The binder covers a surface of large ribosomal subunit protein eL31 from Nitrososphaerota that runs from a set of strands onto two helices, mixing charged side chains with small nonpolar patches. Every structure and binding effect described here is a prediction, and nothing has been measured.

The target sequence is: MSQLRKEVTLNLREAYEAPKLRRAKRALNIIREKAARIAKTERVKISEELARFIFSRSIERPPRKVTVVVEKDEEGEAIVSLGGEVAAEQGADQ

The starting binder, a nanobody, is: QVQLQESGGGLVQAGGSLRLSCAASGNIFSRYTNGWYRQAPGKEREFVAAIYPLGSTNYADSVKGRFTISRDNAKNTVYLQMNSLKPEDTAVYYCASGNPLYWGQGTQVTVSS

Computed backbone of the complex, before any changes:
Amino acid sequence: MSQLRKEVTLNLREAYEAPKLRRAKRALNIIREKAARIAKTERVKISEELARFIFSRSIERPPRKVTVVVEKDEEGEAIVSLGGEVAAEQGADQ
Amino acid sequence: QVQLQESGGGLVQAGGSLRLSCAASGNIFSRYTNGWYRQAPGKEREFVAAIYPLGSTNYADSVKGRFTISRDNAKNTVYLQMNSLKPEDTAVYYCASGNPLYWGQGTQVTVSS
């Protein structure tokens, strides 16, 4: 049973400070760091669909923001998933 | 490759109920976010409901309190219970997995007044 469930929109614009070929990876690291603060744990797993979404357009052009859902299990591991309405927009970049 | 198949659609009168099912060909539902989307003629596909890997759920405001998403991981099946149906719920309903990496073929729901 999940002990935490929170939906949040994360700003990923900082990823664009990285070299172009590292931007998508930087975006994932930003998501991990921010989710760790939200879930109060270092043990954060990025879901496969969220990772795929971040890389879906281009490694050089990750989304500038993303809405995610952070869940935490009874053992204290957090998982970060893509929020529902983003899929309907087909990866729209705002 | 995963294939998703929806069932349970049909014609129902306003105020009625329907239960949609989505069966997957692969054993993937427990690992992905799963959801339902719908598209009415001439409109963009819209989010309806999602169930996340640890079981948390989310709903579009237009269906909150009327629709319930659930998952049976042993049967590799996701459900959408639709109560208090309205004519504006008329649409093709699509099951999706991976938010979404995979889409089903769609099932028609028609709500008559």

Residues are numbered sequentially along each chain, not by an antibody scheme. At the outset, the binder's CDR2 lies along the target's strands, around R5, V69, E71 and I79. CDR1 meets the target's helical E48 and E49, CDR3 reaches its R52, L82 and A87, and two framework aromatics cover the helix beginning at target G84. Edits always name binder residues, and each variant is compared with the parent sequence, the best design up to that point.

The S56N variant is disfavored by the calculation. The binder's serine packs against target R5 and E71 and hydrogen-bonds to E71 through both backbone and side chain. With asparagine, no reliable pose emerges, which suggests that this spot has little room for a longer polar group. The serine stays.

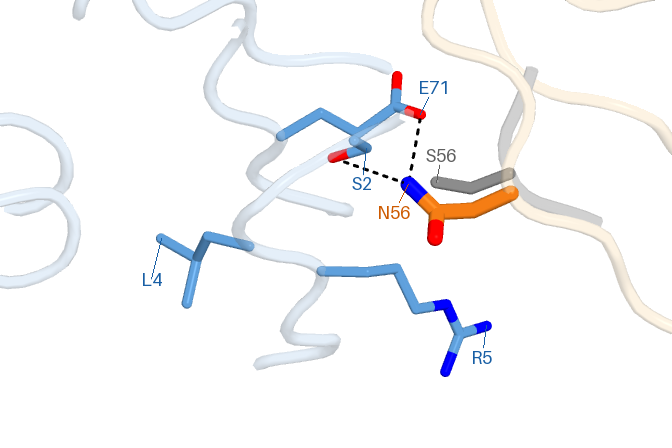
S56N beside target R5 and E71, with the old side chain gray, the new one orange and target residues blue. Here and below, any dashes link polar atoms that lie close in one sampled model; the text follows the consensus of the predictions, so the two can differ.

P53L leaves the calculation indifferent. Leucine rests on target I79 as proline does, and its backbone adds a hydrogen bond to E71. Either nonpolar residue seems adequate here, and the parent sequence keeps proline.

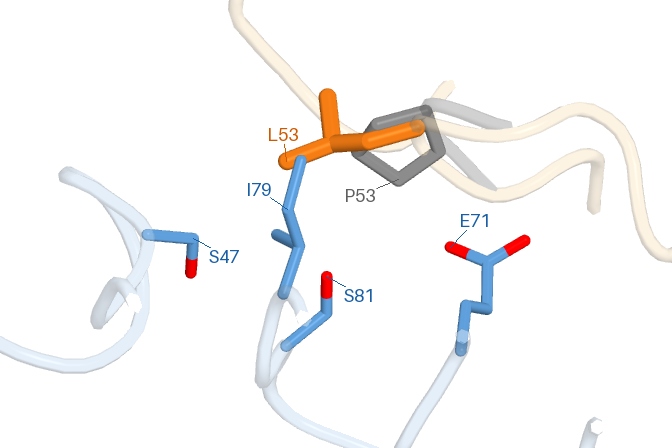
P53L with target E71, I79 and S81.

Y32N with L101W is favored by the calculation. Position 32 gives up its hydrogen bond and packing with target E48, while position 101 moves from target R52 to A87. The binder's R31 loses its salt bridge to E48 and sits near the like-charged K45, but framework R45 and W103 gain contacts with target A92 and G91. Better coverage of that helix may outweigh the losses, though neither edit can be credited alone. Both enter the parent sequence.

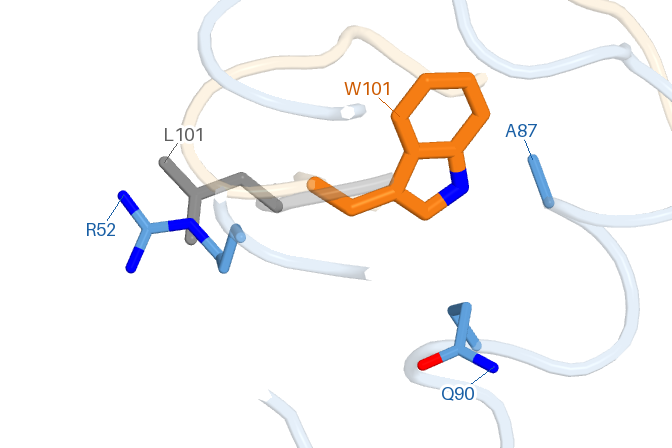
L101W with target R52, A87 and Q90.

T57Y makes no real difference to the calculation. Threonine only grazes target R5 in this parent sequence, and tyrosine bonds to it through the backbone, which needs no aromatic ring. The edit is dropped.

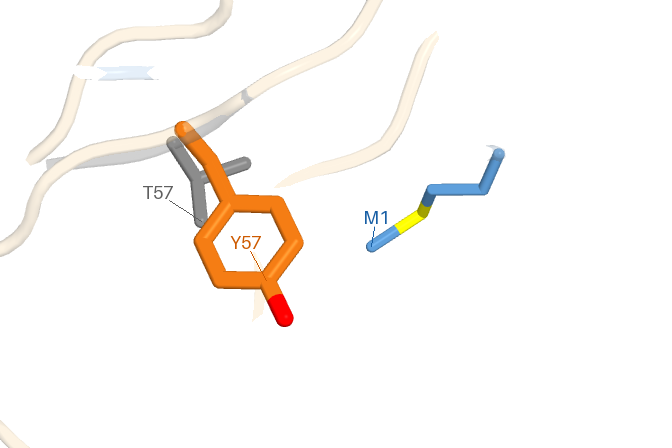
T57Y near target M1.

The calculation strongly disfavors L54G with S56V, and the complex cannot be placed with confidence. Glycine removes a leucine that packs against target E71, K72, D73 and I79, while valine removes the hydroxyl that bonds to E71. Either loss could loosen CDR2, so their shares are unknown.

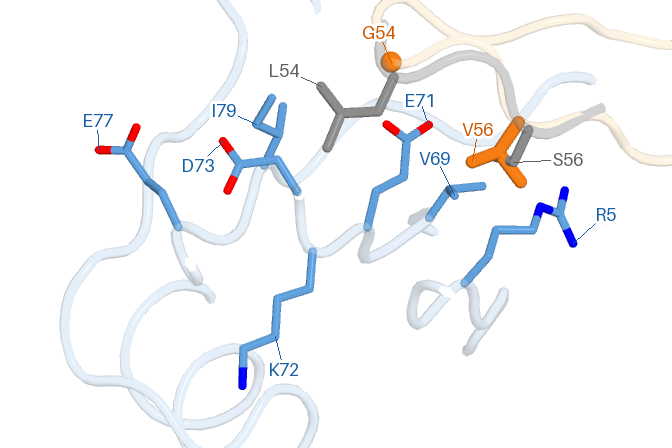
L54G and S56V with target R5, E71, K72, D73 and I79.

N58D together with N99Y is favored. Aspartate replaces hydrogen bonds to target R5 and E7 with a salt bridge to R5, at the price of lying near the negative E7. At 99, asparagine's contacts with target E48 and R52 give way to a tyrosine that lies across target E49, R52, F53 and S56, hydrogen-bonding to E49 and S56. The binder's T33 also gains bonds to E49 and L82. The broader helix contact is a plausible benefit, but the edits are not separated, and both are carried forward.

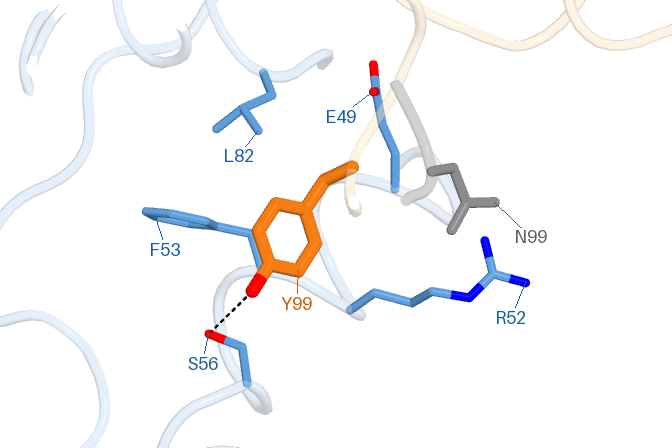
N99Y with target E49, R52, F53 and S56, the old binder laid onto the new pose.

With Y52Q, the calculation shows no preference. The binder's tyrosine packs on target V69, E71 and G83 and bonds to the G84 backbone. Glutamine keeps the first two contacts and bonds instead to S81 and the L82 backbone, while binder D58 loses its salt bridge. The exchange appears even, and tyrosine remains.

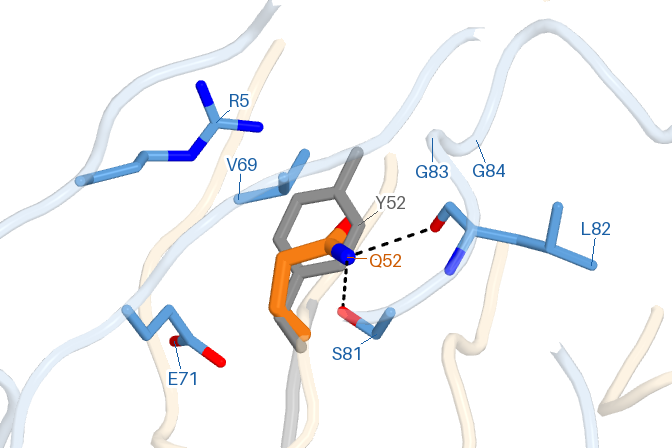
Y52Q with target V69, E71, S81, L82 and G84.

Y52R with Y99F is heavily disfavored. Arginine finds the same hydrogen bonds as glutamine but brings a positive charge close to target R5. Phenylalanine, lacking the hydroxyl, leaves the E49 helix for target V86 and A87, and the binder also loses the bonds from Y37 to G84 and from L54 to E71. Charge repulsion and the displaced ring may both contribute.

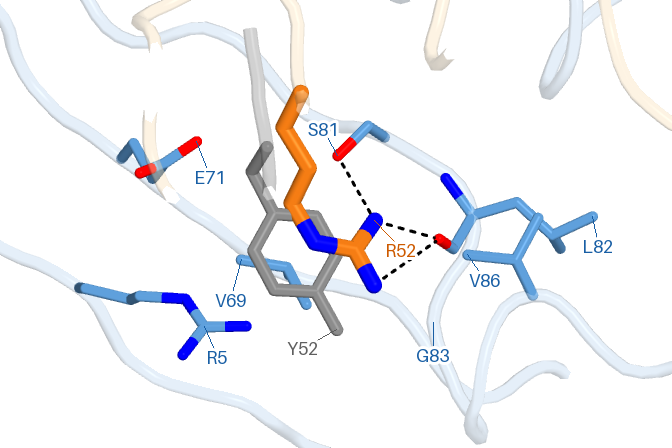
Y52R with target R5, V69, S81 and L82.

The combination of T33F, A50Q, Y52E and S56H is also strongly disfavored, with no dependable pose. It removes threonine's hydrogen bonds to target E49 and L82, enlarges an alanine that just brushes G84, puts an acid where tyrosine touches E71, and again replaces the binder's S56. Any of these could be responsible.

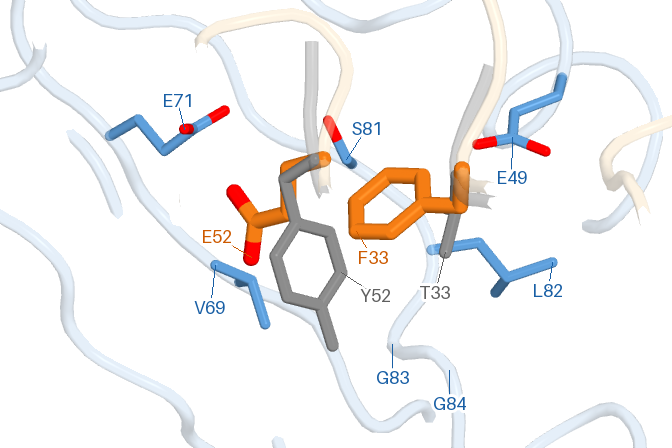
T33F and Y52E, laid onto the earlier design's pose, with target E49, V69, E71 and G84.

The calculation disfavors a variant carrying F29L, N32Y, D58N and W101D. Position 29 makes no lasting contact either way, Y32 recovers target E48, and N58 returns to hydrogen bonds with R5 and E7. Aspartate at 101 forms a salt bridge with target R52 but surrenders tryptophan's packing on L82, V86 and A87. Losing that nonpolar cover is a plausible cost, though it is not tested alone.

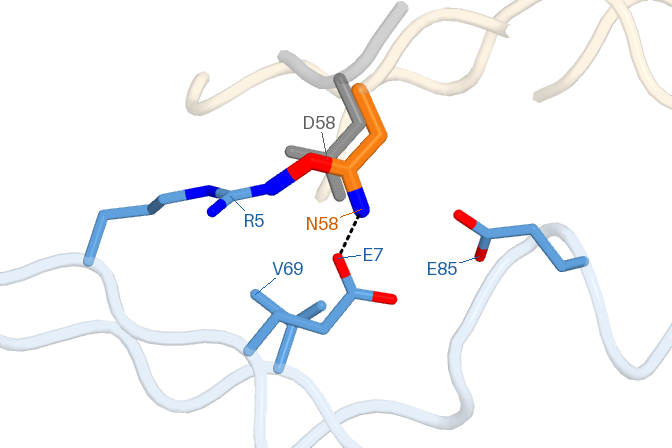
D58N with target R5 and E7.

D58S is favored by the calculation and joins the parent sequence. Serine trades the salt bridge with target R5 for hydrogen bonds to both R5 and E7, and the backbone of binder T57 now bonds to R5. Beside two opposite charges, a small neutral hydroxyl can serve both, whereas aspartate presumably attracts one and repels the other.

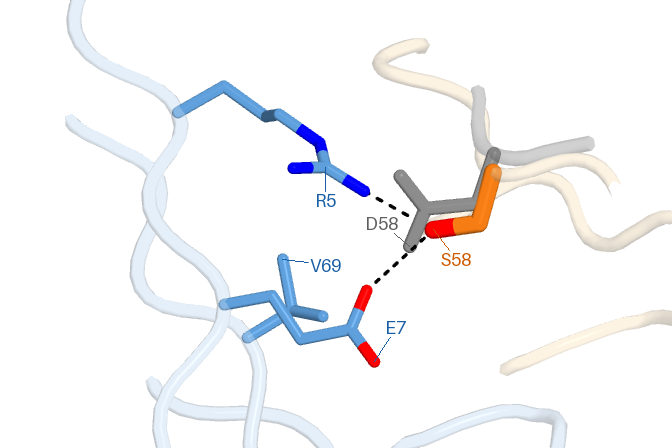
D58S with target R5, E7 and V69.

P100Y is disfavored. The proline makes only a glancing contact with target R52, and tyrosine finds no stable partner. Meanwhile, binder T33 loses bonds to target E49 and L82. Proline may therefore matter by shaping CDR3, and it is retained.

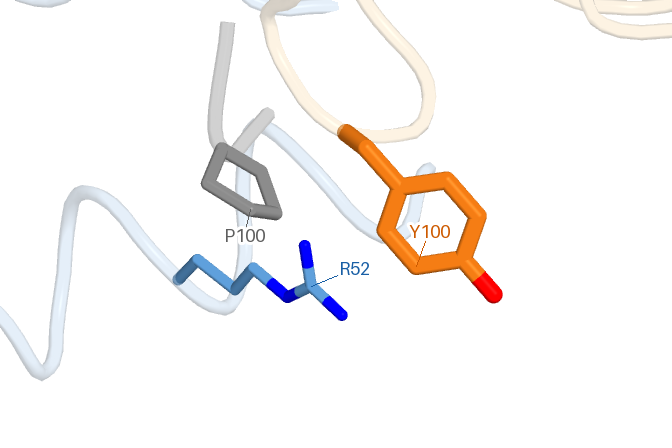
P100Y near target R52, with the old binder laid onto the new pose.

T33V paired with Y52H is disfavored as well. Valine is about the size of threonine but only packs against target E49, making none of the former hydrogen bonds. Histidine keeps target V69 and bonds to S81, yet no longer reaches G83 or G84. The lost polar contacts could explain the result, without showing which edit costs more.

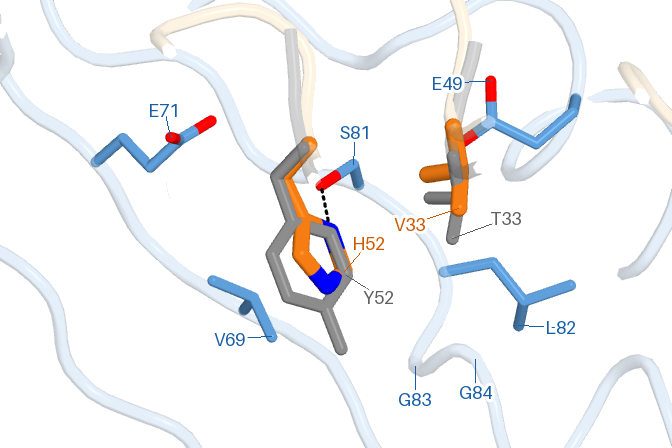
T33V and Y52H with target E49, V69, S81 and G84.

Y52R with T57Y is sharply disfavored and yields no trustworthy pose. The parent sequence has binder Y52 against target V69, G83 and G84, and the T57 backbone bonded to R5. Since T57Y alone was neutral in an earlier background, suspicion falls on the arginine, which previously sat close to the positive R5.

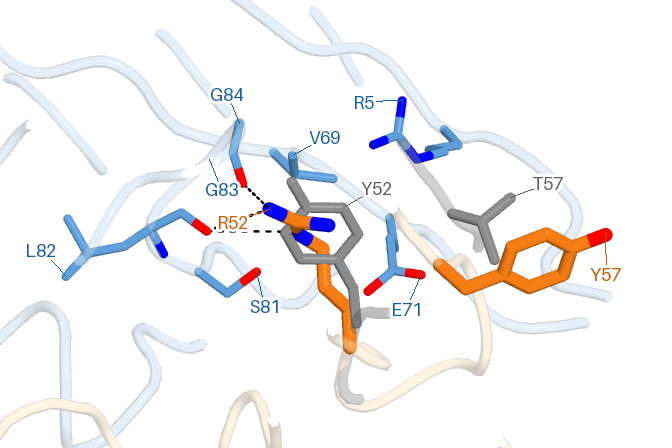
Y52R and T57Y with target R5, V69 and G84.

The calculation disfavors S58F. The ring packs against target K6, E7 and V69, but the hydrogen bonds to R5 and E7 disappear, as does the bond from binder T57 to R5. Nonpolar bulk seems a poor substitute for a small polar group among these charges.

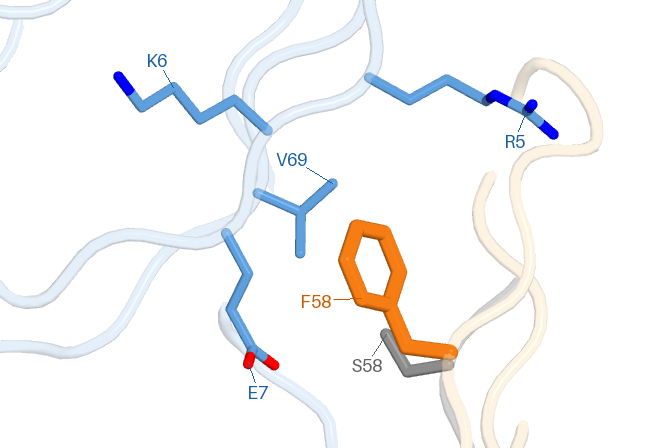
S58F with target R5, K6, E7 and V69.

A variant combining N32V, G55R, G98N and Y99G is favored, and all four edits pass into the parent sequence. V32 makes no persistent contact, R55 keeps glycine's backbone bond to target E71, and N98 only skims E48 and E49. Glycine at 99 abandons tyrosine's extensive contacts, but binder P100 now packs on target L82 and A87, and W101 lies on the helix face that tyrosine occupied. Glycine may let CDR3 settle differently, although the contacts cannot assign the gain to one edit.

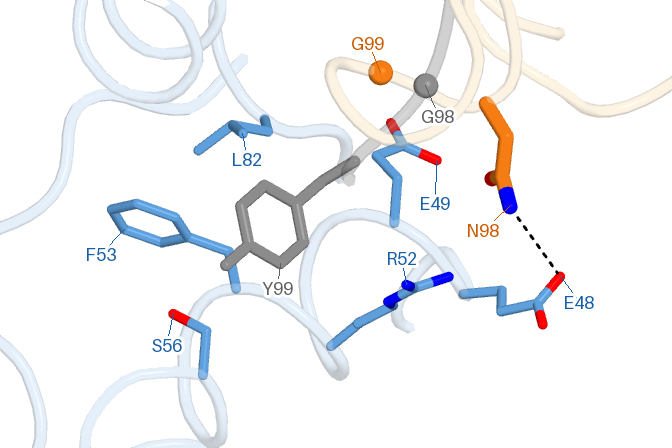
G98N and Y99G with target E48, E49, R52, F53 and S56.

L54P with T57S, S58T and Y102T is strongly disfavored, leaving the pose uncertain. Proline removes leucine's broad packing around target E71 and I79 and has no backbone NH to donate. The other edits alter a residue whose backbone bonds to target R5 and two that by now hardly touch the target. Position 54 is the likeliest cause, but it is not isolated.

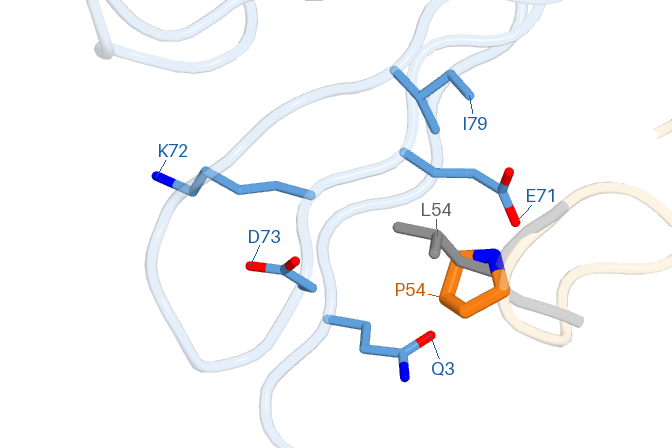
L54P, laid onto the earlier design's pose, with target E71, K72, D73 and I79.

The best design overall carries Y32V, G55R, N58S, G98N, N99G and L101W relative to the start. The calculation favors it by a wide margin, and its predicted interface is confident.

Its sequence is: QVQLQESGGGLVQAGGSLRLSCAASGNIFSRVTNGWYRQAPGKEREFVAAIYPLRSTSYADSVKGRFTISRDNAKNTVYLQMNSLKPEDTAVYYCASNGPWYWGQGTQVTVSS

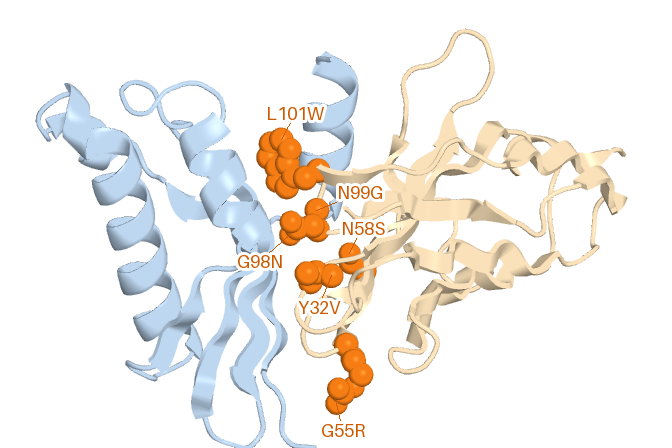
The whole final complex, with the target pale blue, the binder pale orange and side chains that differ from the start as orange spheres.

On the target's strands, the predictions favor a CDR2 that holds E71 and R5 through backbone hydrogen bonds, with leucine at binder position 54, serine at 56 and a nonpolar residue at 53 against I79. Binder position 52 accepts tyrosine or glutamine, and 58 does best with a small neutral polar side chain.

On the helices, the predictions favor threonine at binder position 33 for bonding to target E49, and framework Y37 and F47 over the G84 helix. In CDR3 they favor proline at 100 and an aromatic ring across target E49, R52, F53 and S56, supplied in the best design by W101 with glycine at 99. They argue against enlarging the binder's S56 or placing a ring at 58 or 100. On the weaker evidence of combined edits, they also argue against a charge at 52, losing the leucine at 54, or trading the packing at 101 for a salt bridge.